# Designing a minibinder against a nucleoside 2-deoxyribosyltransferase

A methionine sits among alanines on one helix of this target, a nucleoside 2-deoxyribosyltransferase from Hyphomicrobiales, with acidic side chains nearby. That is the site approached by a 93-residue minibinder. All structures and binding effects here are computational estimates that would still need testing in the lab.

Target sequence: MSLKLYLAGPEVFLADAREVLDAKAAMTRAYGFEPICPGDISIEPAPTLHAFGLKISAVDEDMMNRADGVIANLTPFRGIAADPGTAFELGYMCAQGKLVAAYTNITDNHYARTAGFYQGKVTLGPDQRKRGPDGLSLEDFDMIENLMLHGGVERRGGPIFTHQAQADQLYSDLTAFELCLKALSAKLPTVV

Starting binder: MDLDRYSDDEFRRYLYFIAALYYRVARESSNPETKKRGRRYARYFAKTADSLTPSTRAVALSLAQSLYDSSSSDGDDDGSGFVTRDDFLRFRR

Folding the sequences together gives this model.
């Protein structure tokens, strides 16, 4: 009877991914949810790497279709933005009208990270838009991520939490993840 | 904390909560033996919660109580270092 939560995030890329995902799964169950983790299903080999990638994509969509919601780890990955796979998965669940929650393990908001990418070399152009040296504009909406991701969760009433993790646990710190679970659990009616 | 009064469902959730605490020890400790012990406790509690029986409940309760009894308010005494009495008590807050 437990609601199933898809655990989206870049943790699958970690050297200790299995242990981190096991910790997330245990915590998810502690809050009365059933975890669905990417990588839990063994996938048969395919003739090519390309074909194997397509099988993973299909399996992950099937997992999301069986889930009742998502908790998305939006911590910046390989740059200033969230993992694009995680962003897709969050959008997929938003479109299905399911439970959504997100967190990030860095307190710098989206604008701060973009400005940091430009080493603070941001100028106000004649059109009143902030721009980097490459002429690209920066959006400053006081959001933890791109407005489609932050807004996608918040507009649906989903919780969003920020925590500053230590550098060596940037992706594996579960403080904000636990806050997502607490908030989702508090929204459920008491089981009779 | 009176673990005997928990329903099986509440006790199962508590075991998963304790497993998460010891997974944190495995992540955060720099001592290889402490990491190994944390991982071993975490896996034990999670597996016990997966398939809880009256006999496995009794054994897990005894171990959880022992770990709670040997924990400290600020962590020092028993060598765990990362799981405090307050960590155990968070389950019901």

The binder's first helix lies across the site, with Y16 against target A26, R29 and A30, and A20 against target M27. Every substitution below is in the binder, and each design is compared with the incumbent, the best design up to that point.

## Y23F and F91L

Y23, in helix 1, rests against target E19, D22, A23 and A26, while loop residue F91 grazes target A30. Computed binding goes down sharply, and the starting design stays. No reliable complex emerges, so the loss of the tyrosine hydroxyl cannot be separated from the loop change.

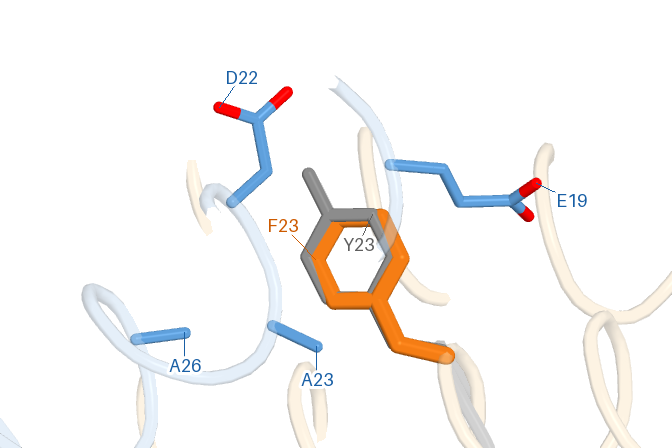
Y23F near target E19, D22, A23 and A26, with the old side chain gray, the new one orange and target residues blue. In every panel, a dashed line is a polar contact in that particular model; the text follows the consensus of the predictions, so the two can differ.

## A42F and S73E

Neither A42 in helix 2 nor loop residue S73 has a consistent target contact. The pair is predicted to boost binding greatly and becomes the incumbent.

F42 lies against target D22 and A23, whereas E73 makes no lasting contact. Binder Y23 leaves target D22 to meet L174 and hydrogen-bond to the S172 backbone. Binder R27 gives up those two partners and forms a salt bridge with target D16. The new ring plausibly fills a space beside the small alanine and helps its neighbors settle differently.

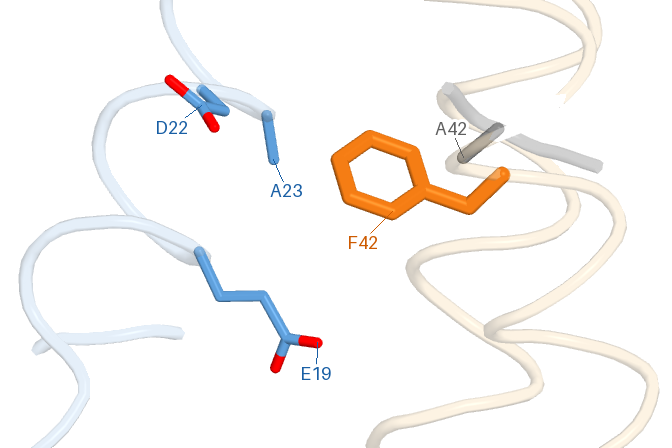
A42F with target E19, D22 and A23.

## F91L and R93F

In the binder's tail, F91 only brushes target A30 and R93 has no regular partner. The predicted effect is positive, and both substitutions are kept. L91 now nestles against target A30 and Y31, and F93 lightly touches A30. A branched leucine may fit this nonpolar patch better than a flat ring, though either change could contribute.

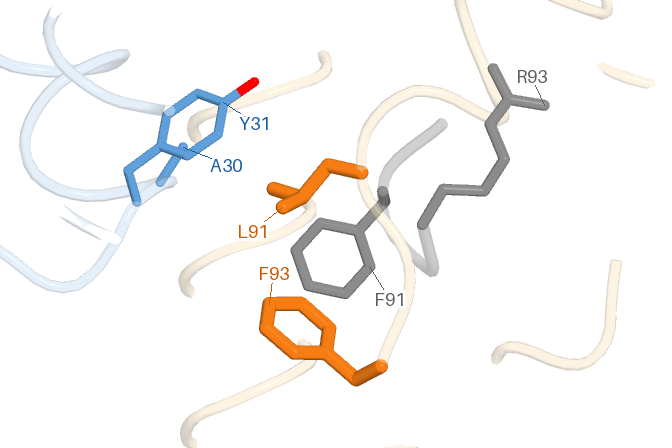
F91L and R93F with target A30 and Y31.

## R13M and F42Q

R13, in helix 1, hydrogen-bonds to the backbone of target A30 and leans on A30 and G32. F42 covers target D22 and A23. This design is expected to reduce affinity greatly and is dropped. It has no dependable pose, but methionine cannot donate arginine's hydrogen bond and glutamine lacks the ring's broad nonpolar face.

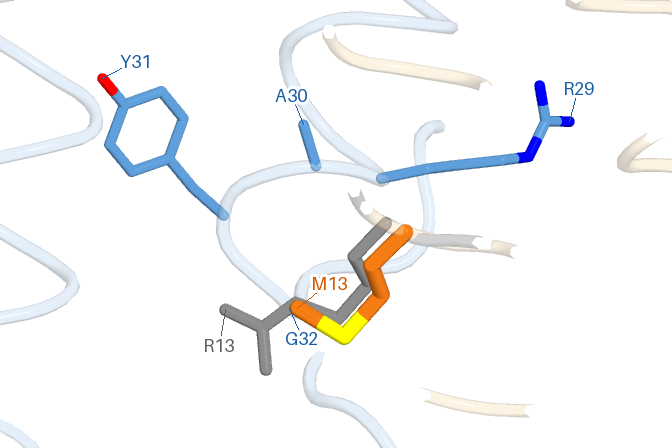
R13M beside target R29, A30, Y31 and G32.

## F17H and R39K

F17, in helix 1, skims target A30, Y31 and E178, and R39, in helix 2, forms a salt bridge with target E19. Computed binding falls steeply, so the incumbent stands. The binder cannot be placed with confidence. Histidine's polarity or lysine's shorter reach could be responsible.

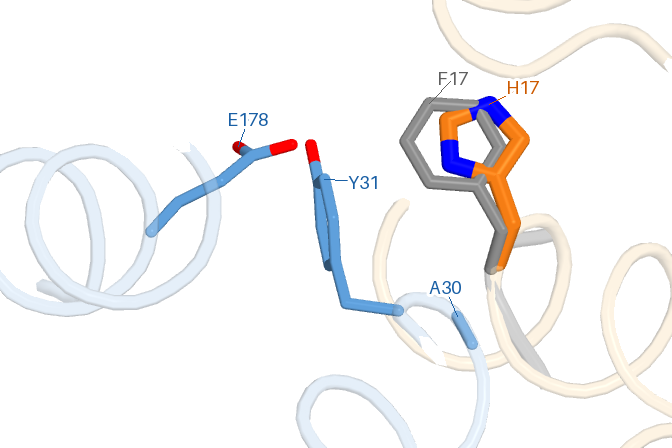
F17H near target A30, Y31 and E178.

## F17Y and F82Y

Both phenylalanines gain a hydroxyl: F17 at the fringe of target A30, Y31 and E178, and F82 in a loop without steady target contact. The predicted effect is negative, and neither is retained. Y17 keeps the same light touches and Y82 gains none, so the contacts do not explain the loss.

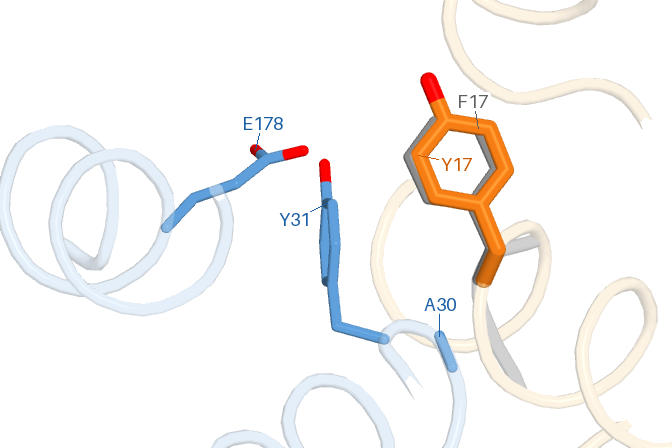
F17Y with target A30, Y31 and E178.

## Y23K and R90W

Y23 now contacts target E19, V20, A23, S172 and L174, with its hydrogen bond to the S172 backbone. R90, in helix 4, pairs with target E178 but lies near the like-charged K182. The design is predicted to diminish binding severely and is discarded. No trustworthy pose results; giving up both an aromatic contact surface and a salt bridge is a likely cause.

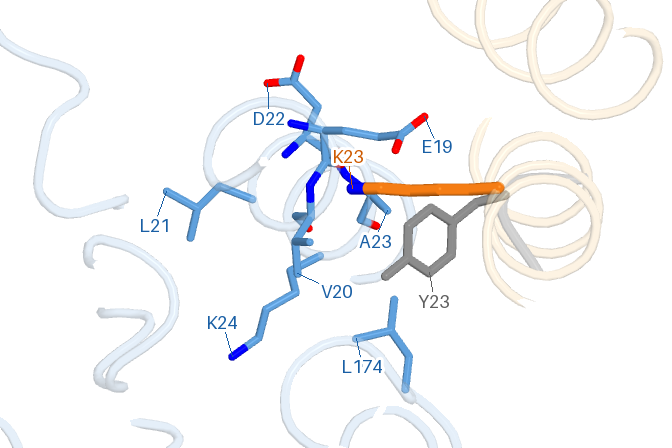
Y23K laid onto the earlier design's pose, near target E19, V20, A23 and L174.

## Y23N and R27S

Y23 spans target E19 to L174. One helical turn along, R27 forms salt bridges with target D16 and E19 and a backbone hydrogen bond with Q169. Computed binding drops a long way, leaving the incumbent in place. The modelled complex is uncertain, but these short replacements probably cannot reach across the same space.

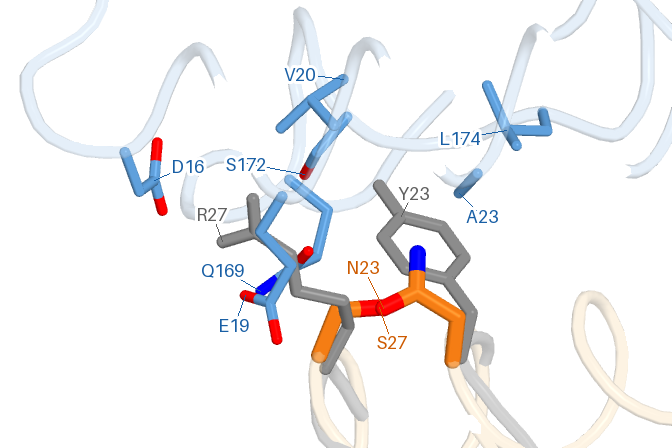
Y23N and R27S laid onto the earlier design's pose, near target D16, E19, A23, Q169, S172 and L174.

## A46N and V59E

A46 in helix 2 and V59 in helix 3 both lack stable target contacts. Together the substitutions are expected to enhance affinity, giving a new incumbent. N46 just reaches target D22 and A26, and E59 stays out of contact. An amide could suit this partly polar rim, but such faint contacts hardly account for the gain.

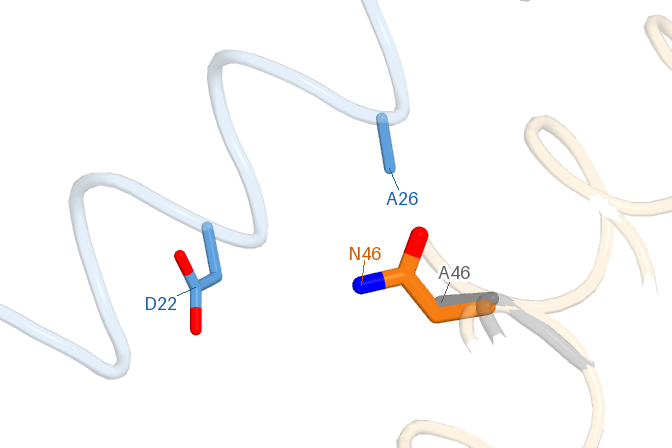
A46N with target D22 and A26.

## E28N and F42R

E28, in helix 1, sits near the like-charged target D173, and F42 rests on target D22 and A23. Computed binding goes down, and the design is set aside.

N28 grazes target Q169. R42 forms a salt bridge and a backbone hydrogen bond with target E19, while binder R39 and Y23 lose their contacts with it. The new arginine seems to take over an existing salt bridge at the price of the ring's packing.

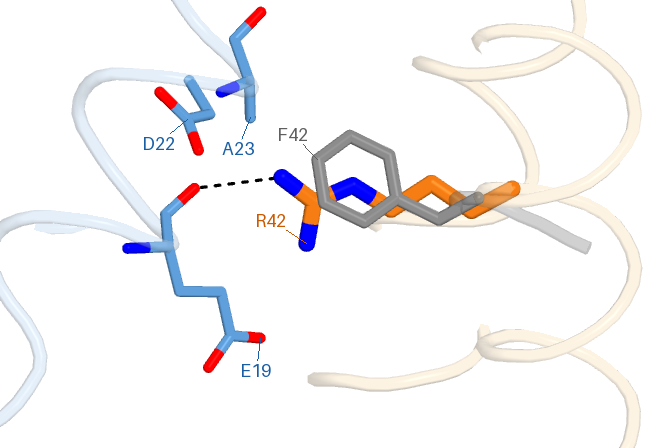
F42R with target E19, D22 and A23.

## F17Y and R90I

F17 lightly meets target A30, Y31 and E178, and R90 pairs with that same glutamate. The combination is expected to reduce affinity and is not kept. Y17's contacts are unchanged, while I90 loses the salt bridge and merely brushes target K182. The lost charge pair may matter, but F17Y has already appeared in a design predicted to be weaker.

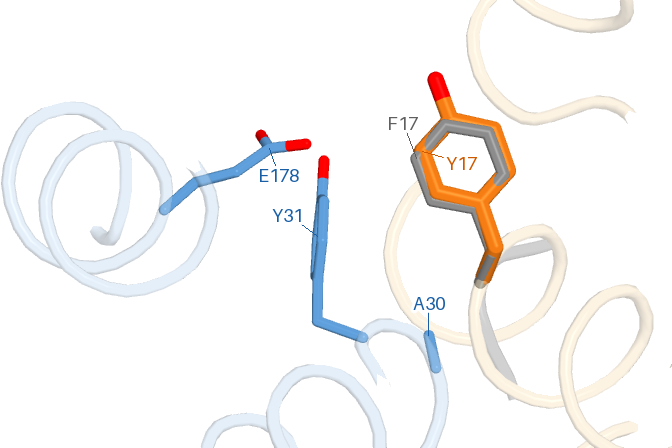
F17Y beside target A30, Y31 and E178.

## F17Y and F42A

F17 borders target A30, Y31 and E178, while F42 lies over target D22 and A23. The predicted effect is strongly negative, so the incumbent holds.

Y17 slips away from target Y31 and A42 loses contact. Binder Y23 returns to target D22, and R27 to S172 and L174, undoing the rearrangement seen with A42F. Since the other F17Y designs lose less, this suggests that the ring at position 42 organizes the interface.

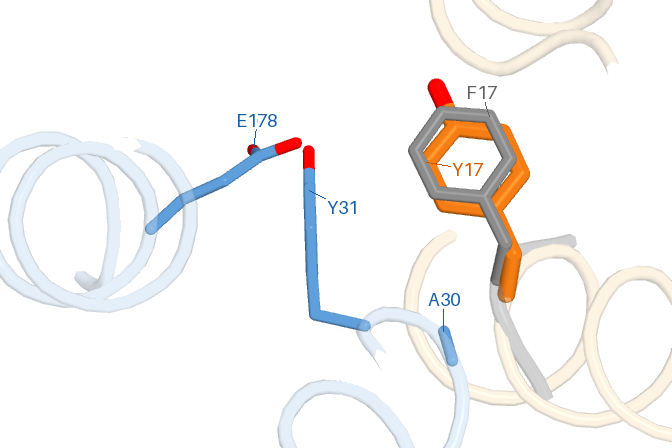
F17Y near target A30, Y31 and E178.

## F17M and R27M

F17 has its glancing contacts with target A30, Y31 and E178. R27 bridges to target D16 and E19 and hydrogen-bonds with Q169 and S172. The two methionines are predicted to diminish binding greatly and are rejected. No credible pose is found, though an uncharged side chain clearly cannot replace arginine's salt bridges.

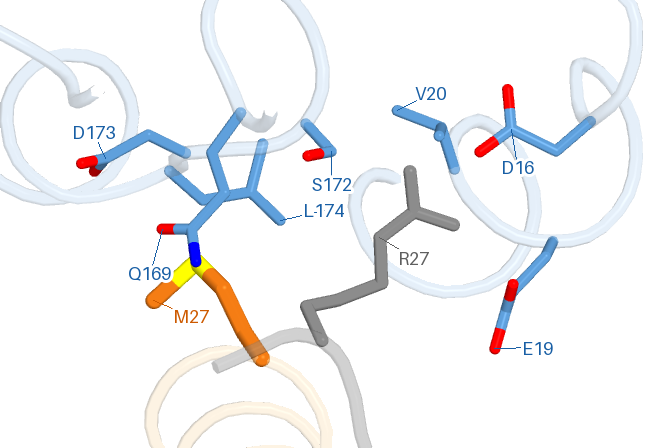
R27M near target D16, E19, Q169, S172 and D173.

## F17M and R27E

Here F17, beside target A30, Y31 and E178, again becomes methionine, while R27 reverses its charge next to target D16 and E19. Computed binding goes far down, and the incumbent remains.

M17 sits against target A30. E27 still hydrogen-bonds with target Q169 and S172 but loses the salt bridges. New pairings of binder R24 with target E178 and binder R43 with target E19 do not compensate. This acidic corner probably wants a positive charge, although F17M may share the blame.

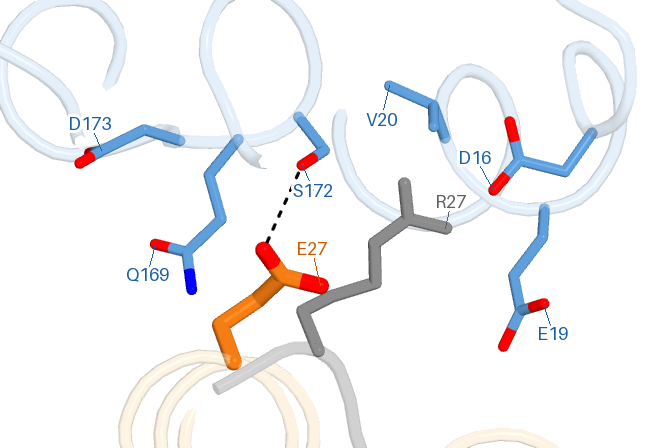
R27E with target D16, E19, Q169, S172 and D173.

## R13K and Y23V

R13 contacts target A30 and G32, and Y23 contacts target E19, A23 and L174. They hydrogen-bond to the target backbone at A30 and S172, respectively. A large reduction in affinity is expected, and the design is dropped.

K13 retains only its packing against target A30, and V23 reaches only target E19 and A23. Both backbone hydrogen bonds vanish, as does binder R27's salt bridge with target E19. Keeping just the charge or the nonpolar character appears insufficient.

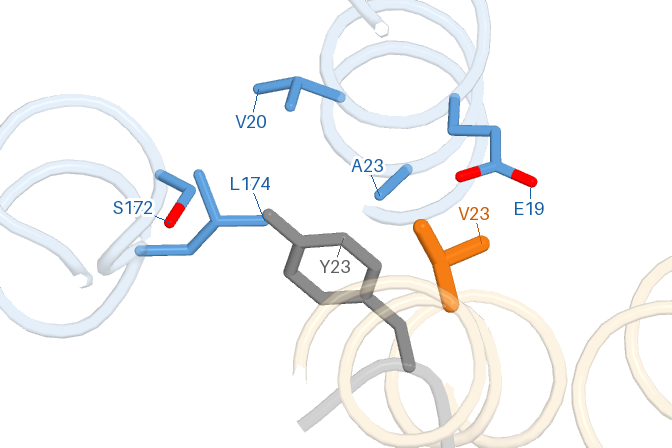
Y23V with target E19, V20, A23, S172 and L174.

## R13Y and Y23M

These substitutions replace the same hydrogen-bonding residues, R13 at target A30 and Y23 at target S172, with bulky alternatives. The predicted effect is heavily negative, and the incumbent stays. With no reliable pose, one can only infer that size alone does not restore the original geometry.

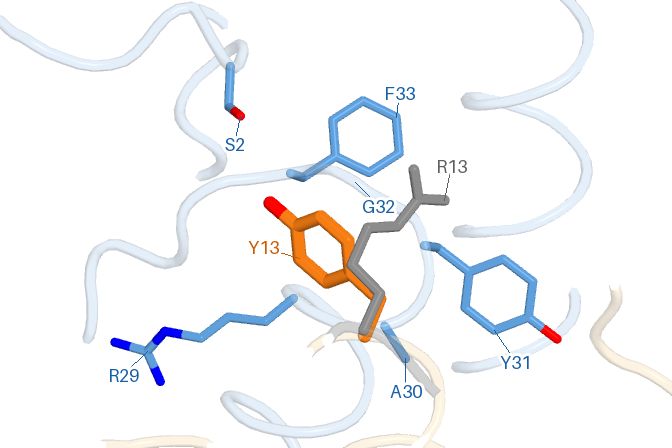
R13Y laid onto the earlier design's pose, near target R29, A30, Y31 and G32.

## What this target wants from a binder

The best design is the one that adds A46N and V59E to A42F, S73E, F91L and R93F. It has a confidently modelled interface and is predicted to bind far better than the start.

Final binder: MDLDRYSDDEFRRYLYFIAALYYRVARESSNPETKKRGRRYFRYFNKTADSLTPSTRAEALSLAQSLYDSSSEDGDDDGSGFVTRDDFLRLRF

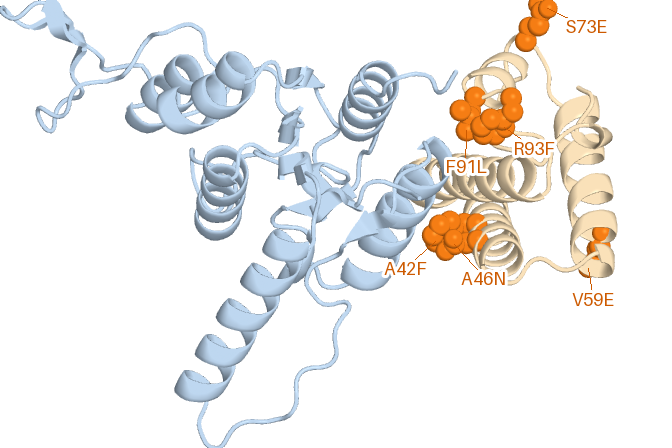
The whole final complex, with the target pale blue, the binder pale orange and side chains that differ from the start as orange spheres.

The predictions favor nonpolar coverage along the target's alanine-rich helix: binder F42 over D22 and A23, and binder L91 against A30 and Y31. Binder Y16 and A20 cover the stretch around target M27, though neither was varied.

They also favor tyrosine at binder position 23, reaching target L174 and the S172 backbone, and arginine at 13, bonding to the target A30 backbone. The target's acids are best met by arginines: binder R27 for D16 and E19, R39 for E19, and R90 for E178.

Avoid shrinking or charging position 42, removing the positive charge at 27, or replacing Y23 or R13. F17 is also best left alone despite its light contacts. Because the substitutions came in pairs, these preferences are inferences, firmest where different designs point the same way.